A methionine in a loop, beside strands that mix hydrophobic side chains with threonines and basic residues, marks the binding site on this target, a DUF3168 domain-containing protein from Armatimonadota. The binder is a nanobody (VHH) of 113 residues. Every structure and every effect on binding described here is predicted by computation, not measured.

Target sequence: MPVETLAAARWLYNVLTTDSQLAALCGSRVFQYRVPASEAFPVVVFQMQAASLDLRADNRRVASKASYACKAIRKGNDFVSLAPIARRIDALLEMQSGTNQDGVVATCTRDFPLEYLERTDEGDDYAHLGGVYRLLIVGA

Starting nanobody sequence: QVQLQESGGGLVQAGGSLRLSCAASGNISGIDYMGWYRQAPGKEREFVAAITRNGVLIYADSVKGRFTISRDNAKNTVYLQMNSLKPEDTAVYYCASDFDDYWGQGTQVTVSS

Computed backbone of the complex, before any changes:
């Protein structure tokens, strides 16, 4: 796993799990990529969408860009109840930065909102509401 | 959609200082970071320093401790204070923003020994 991916994932997880307002809304149910079976809803999920261009000097990587989806999910077609969670996620991430043992998230900015309804093979609906965030990451 | 204008380059003796300015105009509300690259004759363009919208500073190792990047939000201007200049710092310095989406015309910095 690239070091910048670790720094971004660690920062996102820590920010989303340590906020008391978000915990009151979703019980600190924050997952990367997949939600465990039988988990209670609503949940927050984040996942990398893309990693790309880096900033280089002296033939070395100085920083990298990554794109992360970060969204609230609930069962059913109910985006209205997700709105407070999505707003809190955005407040925690937009124009924020942080340092951890794997590196620095130098900036985090929402590229665009995400809103969609997922239908499973069993015919169950899951509403997704959040955003796609671009991160600039400086390695440790 | 964004215009970047550099100023402040010139000729200076080794050990001296210069301050570069980069003024941004146009539709600047979406800029995530601004910073500086440089290109010496016969070399590839390289990153020097950047400051993000939320104030995080990023430097190339070769300039840490000698160069300081700063910003005046009221003027939409980013500054590069270059101290303890070396002949190796001789280059055209370019202002850039948003992961290199926008570029200025460049300003020459020449450091004589």
């Amino acid at each position: 796993m690239p070091v910048e991916t670790l720094a971004a994932a660690r920062w996102l997880y820590n920010v989303l799990t340590t906020d008391s307002q978000l915990a009151a809304l979703c019980g600190s149910r924050v997952f990367q990529y997949r939600v465990p079976a039988s988990e209670a809803f609503p949940v927050v999920v984040f996942q990398m969408q893309a990693a790309s261009l880096d900033l280089r000097a002296d033939n070395r990587r100085v920083a990298s860009k990554a794109s992360y989806a970060c969204k609230a999910i609930r069962k059913g077609n109910d985006f209205v109840s997700l709105a407070p969670i999505a707003r809190r996620i955005d407040a925690l991430l937009e124009m924020q930065s942080g340092t951890n043992q794997d590196g620095v998230v130098a900036t985090c900015t929402r590229d665009f909102p995400l809103e969609y309804l997922e239908r499973t093979d069993e015919g169950d609906d899951y509403a997704h509401l959040g955003g796609v965030y671009r991160l600039l990451i400086v390695g440790a | 959609q964004v215009q970047l204008q550099e100023s402040g380059g010139g000729l200076v003796q080794a050990g001296g200082s210069l301050r570069l300015s980069c003024a941004a105009s146009g539709n600047i509300s979406g800029i995530d970071y601004m910073g500086w690259y440089r290109q010496a004759p016969g070399k590839e363009r390289e990153f020097v320093a950047a400051i993000t919208r939320n104030g995080v500073l990023i430097y190339a190792d070769s300039v840490k401790g000698r160069f300081t990047i700063s910003r005046d939000n009221a003027k939409n201007t980013v500054y590069l204070q270059m101290n303890s200049l070396k002949p190796e710092d001789t280059a055209v310095y370019y202002c850039a923003s948003d992961f290199d989406d926008y570029w200025g015309q460049g300003t020459q910095v020449t450091v004589s020994s």

Numbering runs sequentially along each chain and follows no antibody scheme. In the starting complex, binder Phe47 in the framework lies against target Leu55 and Val62, CDR1 reaches target Thr109 and Arg134, CDR2 meets the target's Met95 loop, and Phe99 in CDR3 rests on target Lys65 and Leu136. Each design is made from, and compared with, the working design: the best so far, initially the starting sequence. All mutations are in the binder.

## Design 1: position 98

Asp98 to Gly, compared with the working design, produces looser predicted binding. This CDR3 aspartate has no persistent target contact, yet the mutant cannot be placed reliably on the target. The contacts offer no explanation, although glycine may make the loop more flexible. Asp98 stays.

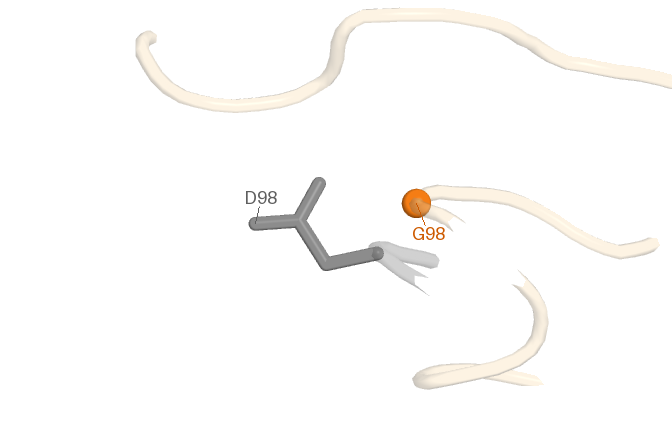
Asp98 to Gly, with the old residue gray and the new one orange; target residues, blue in other close-ups, are too distant to be drawn. These views use one predicted model apiece and draw its polar contacts as dashes; the text follows the consensus of the predictions, so the two can differ.

## Design 2: position 52

The Thr52 to Leu mutation hurts predicted binding. In CDR2, threonine grazes target Ala106, Thr107 and Leu136, whereas leucine yields no dependable model of the complex. There may be too little room for a longer side chain, and Thr52 is kept.

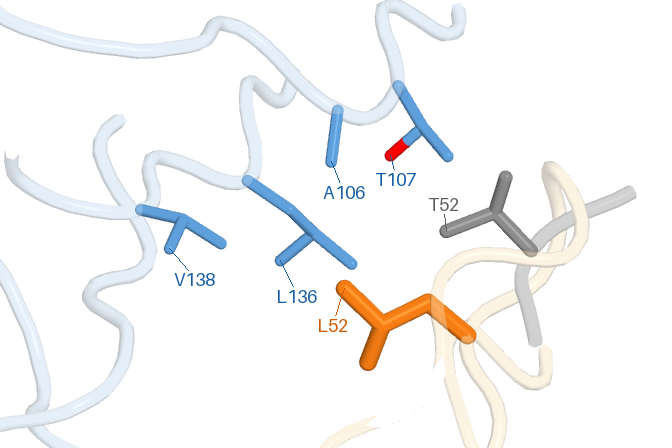
Thr52 to Leu, with target Ala106, Thr107, Leu136 and Val138.

## Design 3: position 33

Relative to the working design, Tyr33 to Gln makes the modelled interaction weaker. The CDR1 tyrosine only brushes target Leu55 and Leu136, and with glutamine the binding geometry becomes uncertain. Such light contacts do not readily explain the loss. Tyr33 stays.

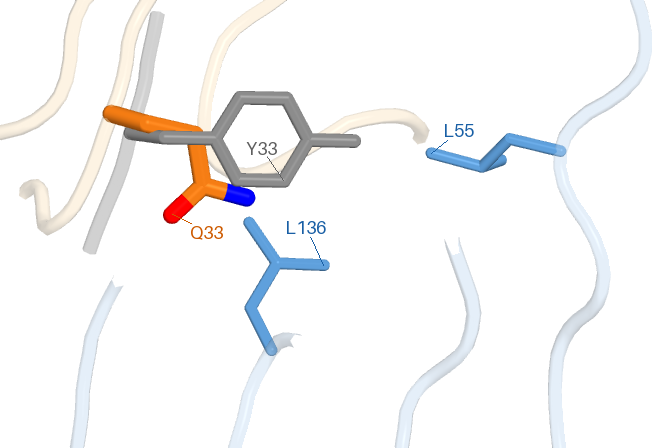
Tyr33 to Gln, with target Leu55 and Leu136.

## Design 4: positions 54 and 58

Asn54 to Lys with Ile58 to Asp is expected to weaken binding. In CDR2, Asn54 hydrogen-bonds to the backbone of target Met95 and Gln96, and Ile58 rests on target Val138. The double mutant has no well-defined placement and is dropped. A charge beside valine is plausibly costly, but either mutation could be responsible.

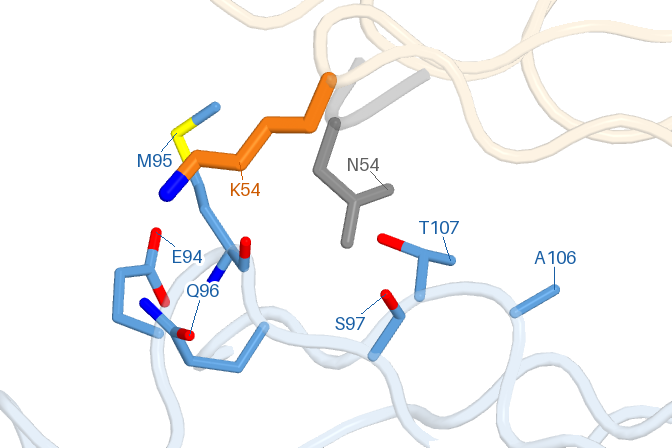
Asn54 to Lys, overlaid on the earlier pose, with target residues including Met95, Gln96 and Ser97.

## Design 5: position 54

The Asn54 to Gly mutant looks about even with the working design in predicted binding. Glycine gives up the hydrogen bonds to target Met95 and Gln96, while binder Ile58 gains packing against target Leu136. Those bonds may contribute little, or the new packing may offset their loss. Asn54 is retained.

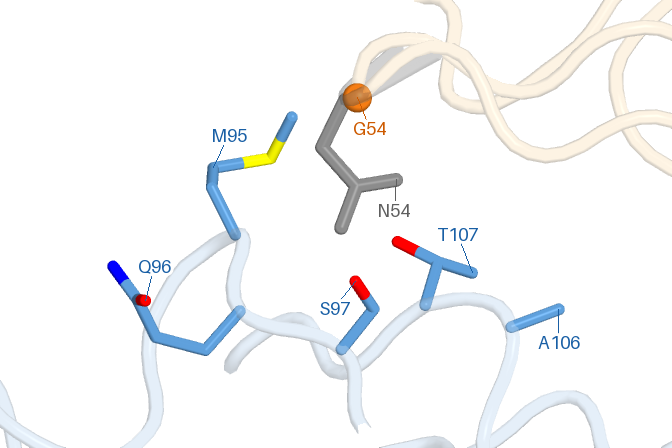
Asn54 to Gly, with target Met95, Gln96, Ser97, Ala106 and Thr107.

## Design 6: position 59

Tyr59 to Trp produces roughly equivalent computed binding. Either CDR2 ring only skims target Val62. Elsewhere, binder Asp32 gains a salt bridge to target Lys65 and binder Asn54 a hydrogen bond to the target Ala106 backbone. However, hydrogen bonds to target Thr109, Arg56 and Asp58 disappear, and binder Arg53 nears the like-charged target Arg134. These shifts may cancel, and Tyr59 stays.

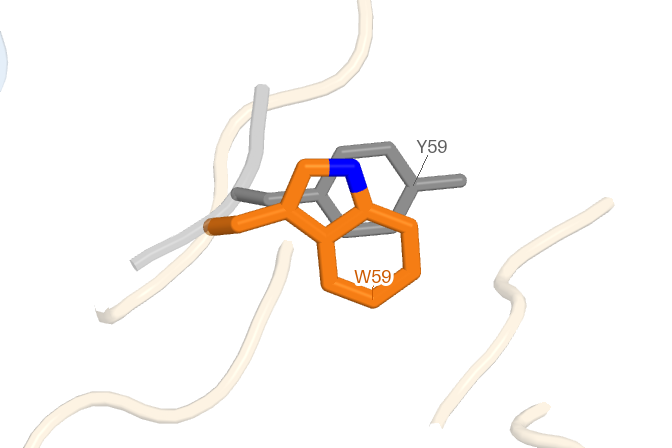
Tyr59 to Trp, with no target residue near enough to be drawn.

## Design 7: position 58

The Ile58 to Leu mutation hurts modelled binding. Isoleucine sits against target Val138, but its isomer gives no trustworthy arrangement of the complex. Since both are hydrophobic, side-chain shape probably matters here. Ile58 is kept.

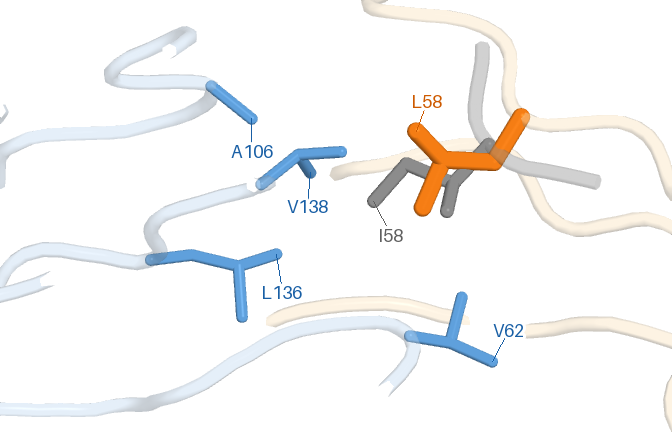
Ile58 to Leu, with target Val62, Ala106, Leu136 and Val138.

## Design 8: position 52

Relative to the working design, Thr52 to Trp makes the predicted interaction weaker. Threonine lightly touches target Ala106, Thr107 and Leu136, and the tryptophan mutant cannot be positioned with confidence. As with leucine, crowding is a likely cause, and the mutation is set aside.

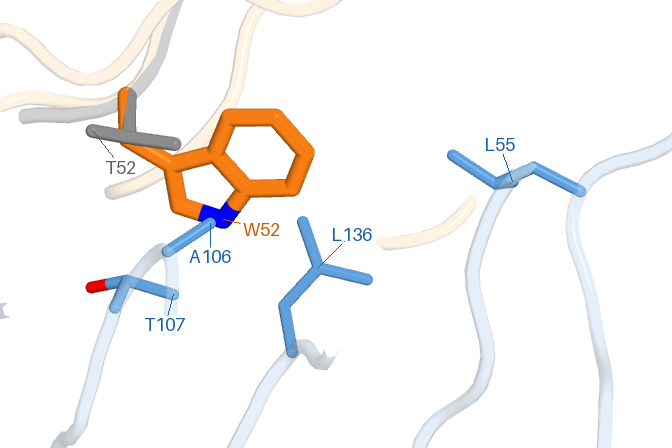
Thr52 to Trp, overlaid on the earlier pose, with target Leu55, Ala106, Thr107 and Leu136.

## Design 9: position 33

Tyr33 to Asp is expected to leave binding about as it is. Faint contacts with target Leu55 and Leu136 give way to faint ones with target Thr107 and Arg134. Binder Asp32 loses its hydrogen bond and salt bridge, while binder Asn54 gains hydrogen bonds to target Ala106 and Thr107, and binder Glu46 meets target Ala57. Why aspartate is tolerated when glutamine is not remains unclear. Tyr33 stays.

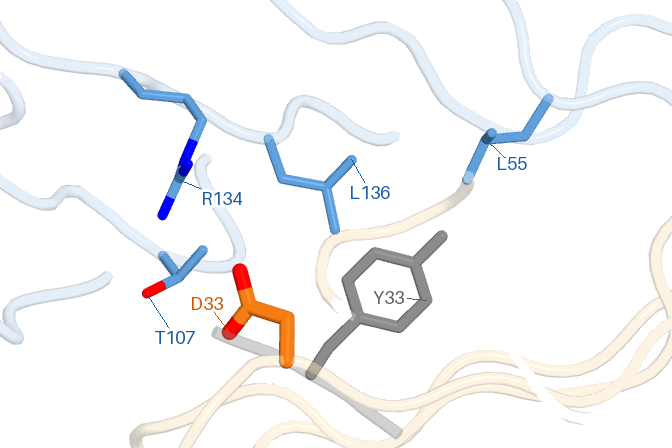
Tyr33 to Asp, with target Leu55, Thr107, Arg134 and Leu136.

## Design 10: positions 52 and 54

The mutant combining Thr52 to Arg and Asn54 to Glu looks like a step backward in predicted binding. The original residues graze the target strands and hydrogen-bond to the Met95 loop, respectively; their replacements leave the complex poorly defined. Bulk at position 52 would fit the earlier results, but the effects are not separated. Neither mutation is kept.

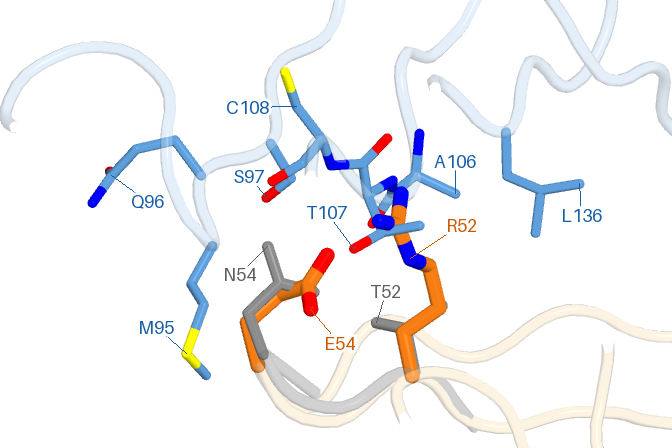
Thr52 to Arg and Asn54 to Glu, overlaid on the earlier pose, with target residues including Met95, Gln96, Ala106 and Thr107.

## Design 11: position 32

Asp32 to Pro, compared with the working design, produces far tighter predicted binding. The CDR1 aspartate packs against and hydrogen-bonds to target Thr109 and forms a salt bridge with target Arg134. Proline instead lies against target Met95 and Thr109. Binder Phe99 gains packing with target Thr109 and Arg134, and binder Ile58 with target Leu136, although binder Asn54 loses its bonds to the target backbone.

A compact, nonpolar ring may suit this surface better than a carboxylate, and proline may also stiffen the loop. This becomes the working design.

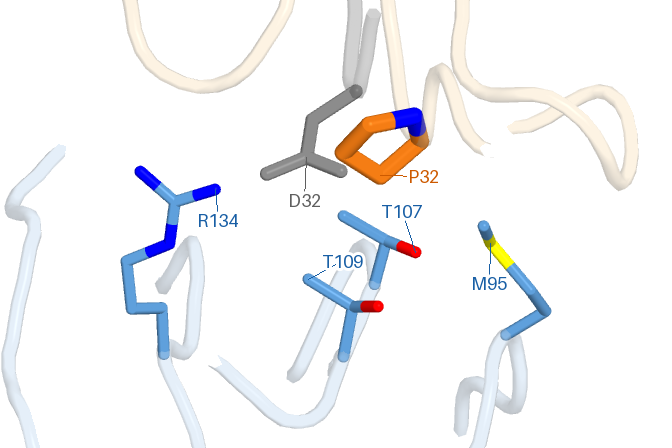
Asp32 to Pro, with target Met95, Thr107, Thr109 and Arg134.

## Design 12: positions 99 and 101

Mutating Phe99 to Asn and Asp101 to Asn greatly hurts computed binding. In CDR3, Phe99 contacts target Lys65, Thr107, Thr109 and Arg134 through Leu136, and its backbone hydrogen-bonds to that lysine. Binder Asp101 forms a salt bridge with target Arg134. No reliable complex emerges for the mutant, plausibly through loss of the ring, the charge or both, and it is dropped.

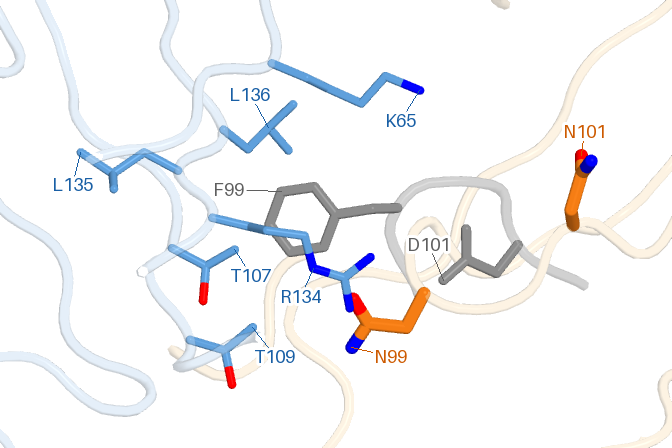
Phe99 to Asn and Asp101 to Asn, overlaid on the earlier pose, with target residues including Lys65, Arg134 and Leu136.

## Design 13: position 54

Relative to the working design, Asn54 to Arg makes the modelled interaction much weaker. Asn54 now hydrogen-bonds to target Ser97, and arginine leaves the nanobody's placement uncertain. Given the earlier tolerance of glycine, added length or charge seems a likelier cause than the missing bond. Asn54 stays.

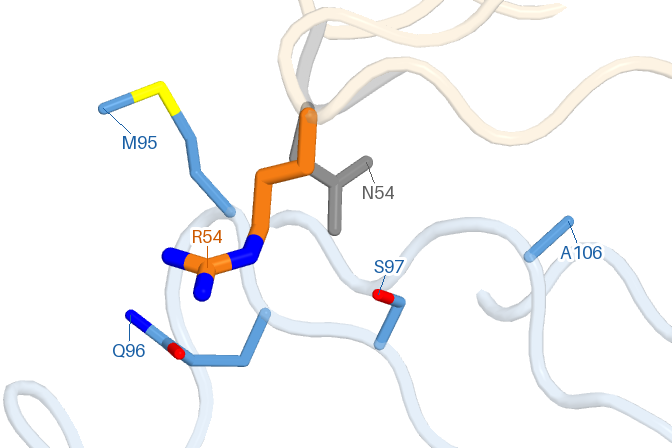
Asn54 to Arg, with target Met95, Gln96, Ser97 and Ala106.

## Design 14: positions 30 and 56

Gly30 to Ser with Val56 to Ile is expected to improve binding. Before and after, position 30 in CDR1 brushes target Met95 and position 56 in CDR2 rests on target Ala106. Binder Asn54 regains a hydrogen bond to the target Met95 backbone. The fit may be subtly better, but neither mutation can be credited alone. Both enter the working design.

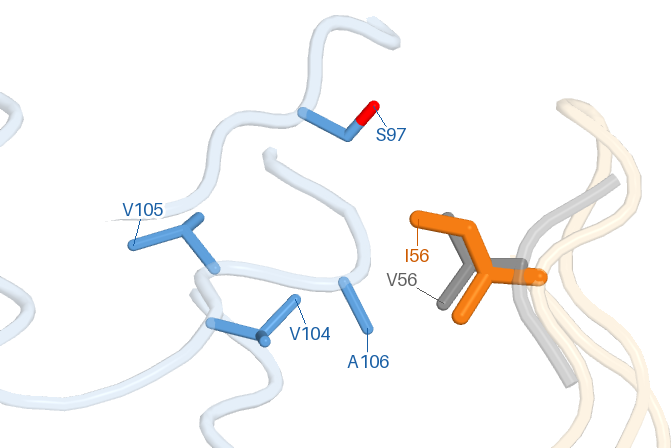
Val56 to Ile, with target Ser97, Val104, Val105 and Ala106.

## Design 15: positions 53 and 101

The mutant pairing Arg53 to Met with Asp101 to Phe looks like a large step backward in predicted binding. Methionine preserves arginine's packing against target Met95, whereas phenylalanine forfeits the salt bridge to target Arg134 and finds no lasting contact. The lost bridge is the more visible suspect, though it is not tested alone. Both mutations are discarded.

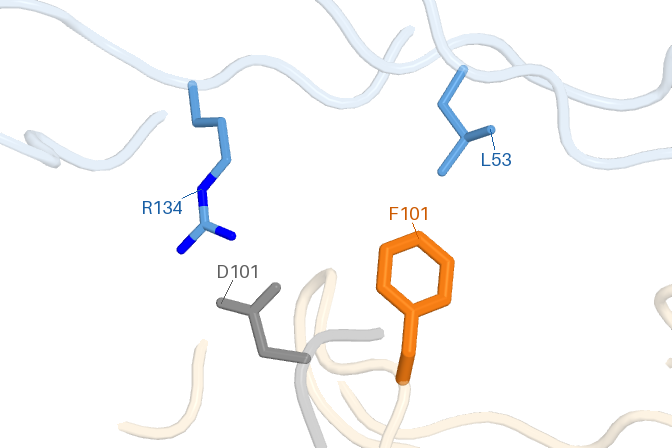
Asp101 to Phe, with target Leu53 and Arg134.

## Design 16: positions 33 and 58

Tyr33 to Ala with Ile58 to Ser produces far looser computed binding. In the working design both residues lean on target Leu136, and Ile58 also covers target Val138. The smaller pair gives no convincing bound arrangement, perhaps because hydrophobic cover is lost at either position or both. Neither is carried forward.

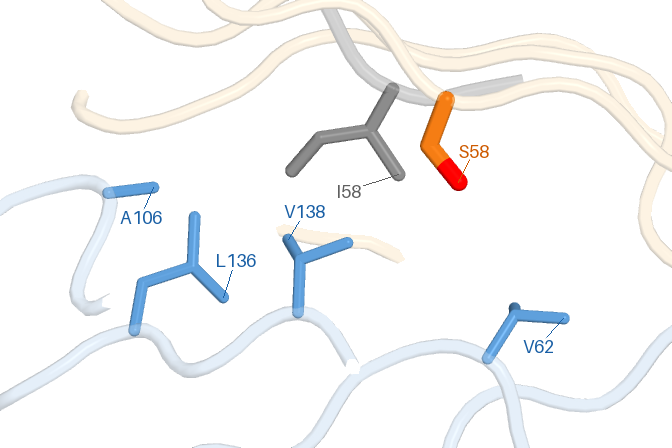
Ile58 to Ser, with target Val62, Ala106, Leu136 and Val138.

## Design 17: position 53

The Arg53 to Asn mutation helps predicted binding. Arginine only packs against target Met95. Asparagine keeps that contact and adds hydrogen bonds to the backbone of the same methionine and to target Thr107. A short, neutral amide appears better placed to reach these groups, and Asn53 joins the working design.

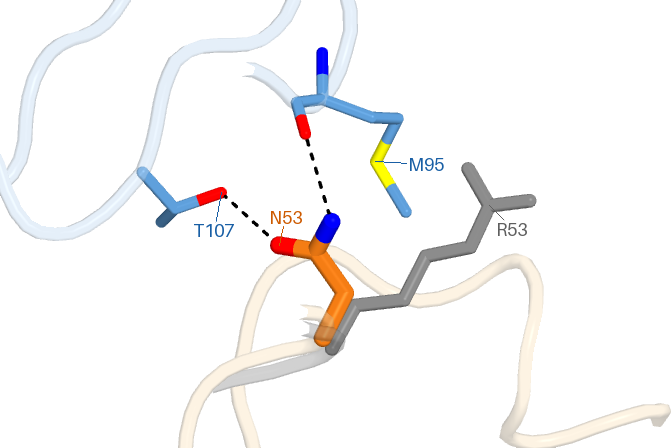
Arg53 to Asn, with target Met95 and Thr107.

## Design 18: position 32

Relative to the working design, Pro32 to Leu makes the predicted interaction much weaker. Leucine keeps proline's contacts with target Thr107 and Thr109 but leaves target Met95 for Lys65, Arg134 and Leu136. Binder Ser30, Tyr33 and Asn54 gain contacts, yet CDR2 loses hydrogen bonds to target Met95 and Ser97, along with the packing of its Thr52 against target Ala106. Proline's shape or rigidity therefore seems to matter more than hydrophobicity alone, and Pro32 stays.

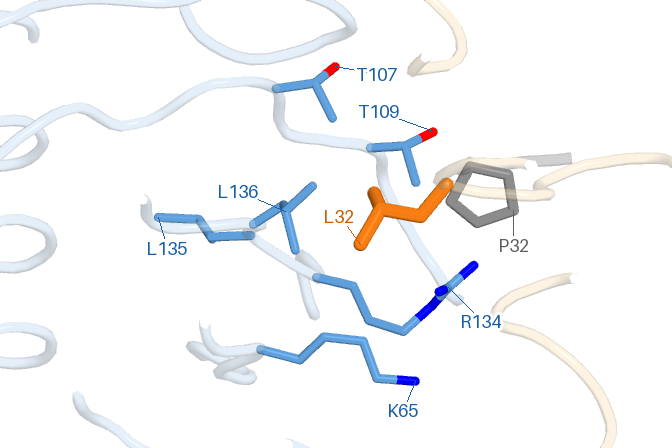
Pro32 to Leu, with the old binder overlaid on the new pose and target residues including Lys65, Thr109, Arg134 and Leu136.

## Final design and target preferences

Design 17 is the best overall, with far better predicted binding than the start and a confidently modelled interface. It carries Gly30 to Ser, Asp32 to Pro, Arg53 to Asn and Val56 to Ile.

Final nanobody sequence: QVQLQESGGGLVQAGGSLRLSCAASGNISSIPYMGWYRQAPGKEREFVAAITNNGILIYADSVKGRFTISRDNAKNTVYLQMNSLKPEDTAVYYCASDFDDYWGQGTQVTVSS

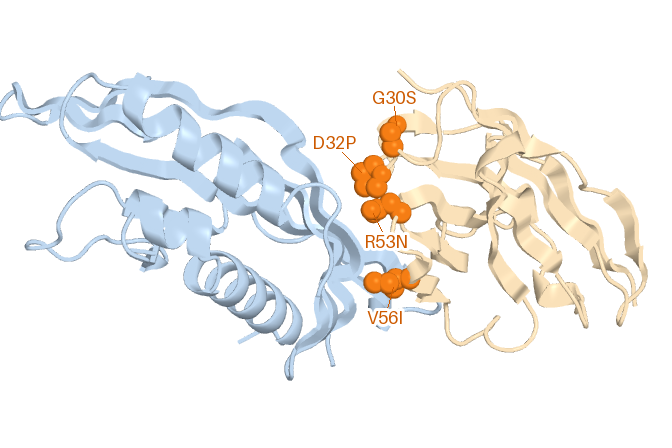
The whole final complex, with the target pale blue, the binder pale orange and side chains that differ from the start as orange spheres.

The predictions favor closely fitted, largely nonpolar cover of the target: binder Pro32 against target Met95, Thr107 and Thr109, aromatic Tyr33 and Phe99 on target Leu136, and branched Ile56 and Ile58 on target Ala106 and Val138, respectively. Near the target's Met95 loop they favor short, neutral side chains, namely binder Thr52 and the hydrogen-bonding Asn53 and Asn54. Acidic binder residues Asp61, Asp100 and Asp101 pair with target Arg60, Lys65 and Arg134, respectively, and framework Phe47 covers target Leu55 and Val62, though none of these is tested alone.

The predictions disfavor bulk at binder position 52, long charged side chains at 54, aspartate or leucine in place of Pro32, glutamine at 33, leucine at 58, glycine at 98, and the joint loss of Phe99 and Asp101. On this surface, shape appears to count for more than simply adding contacts.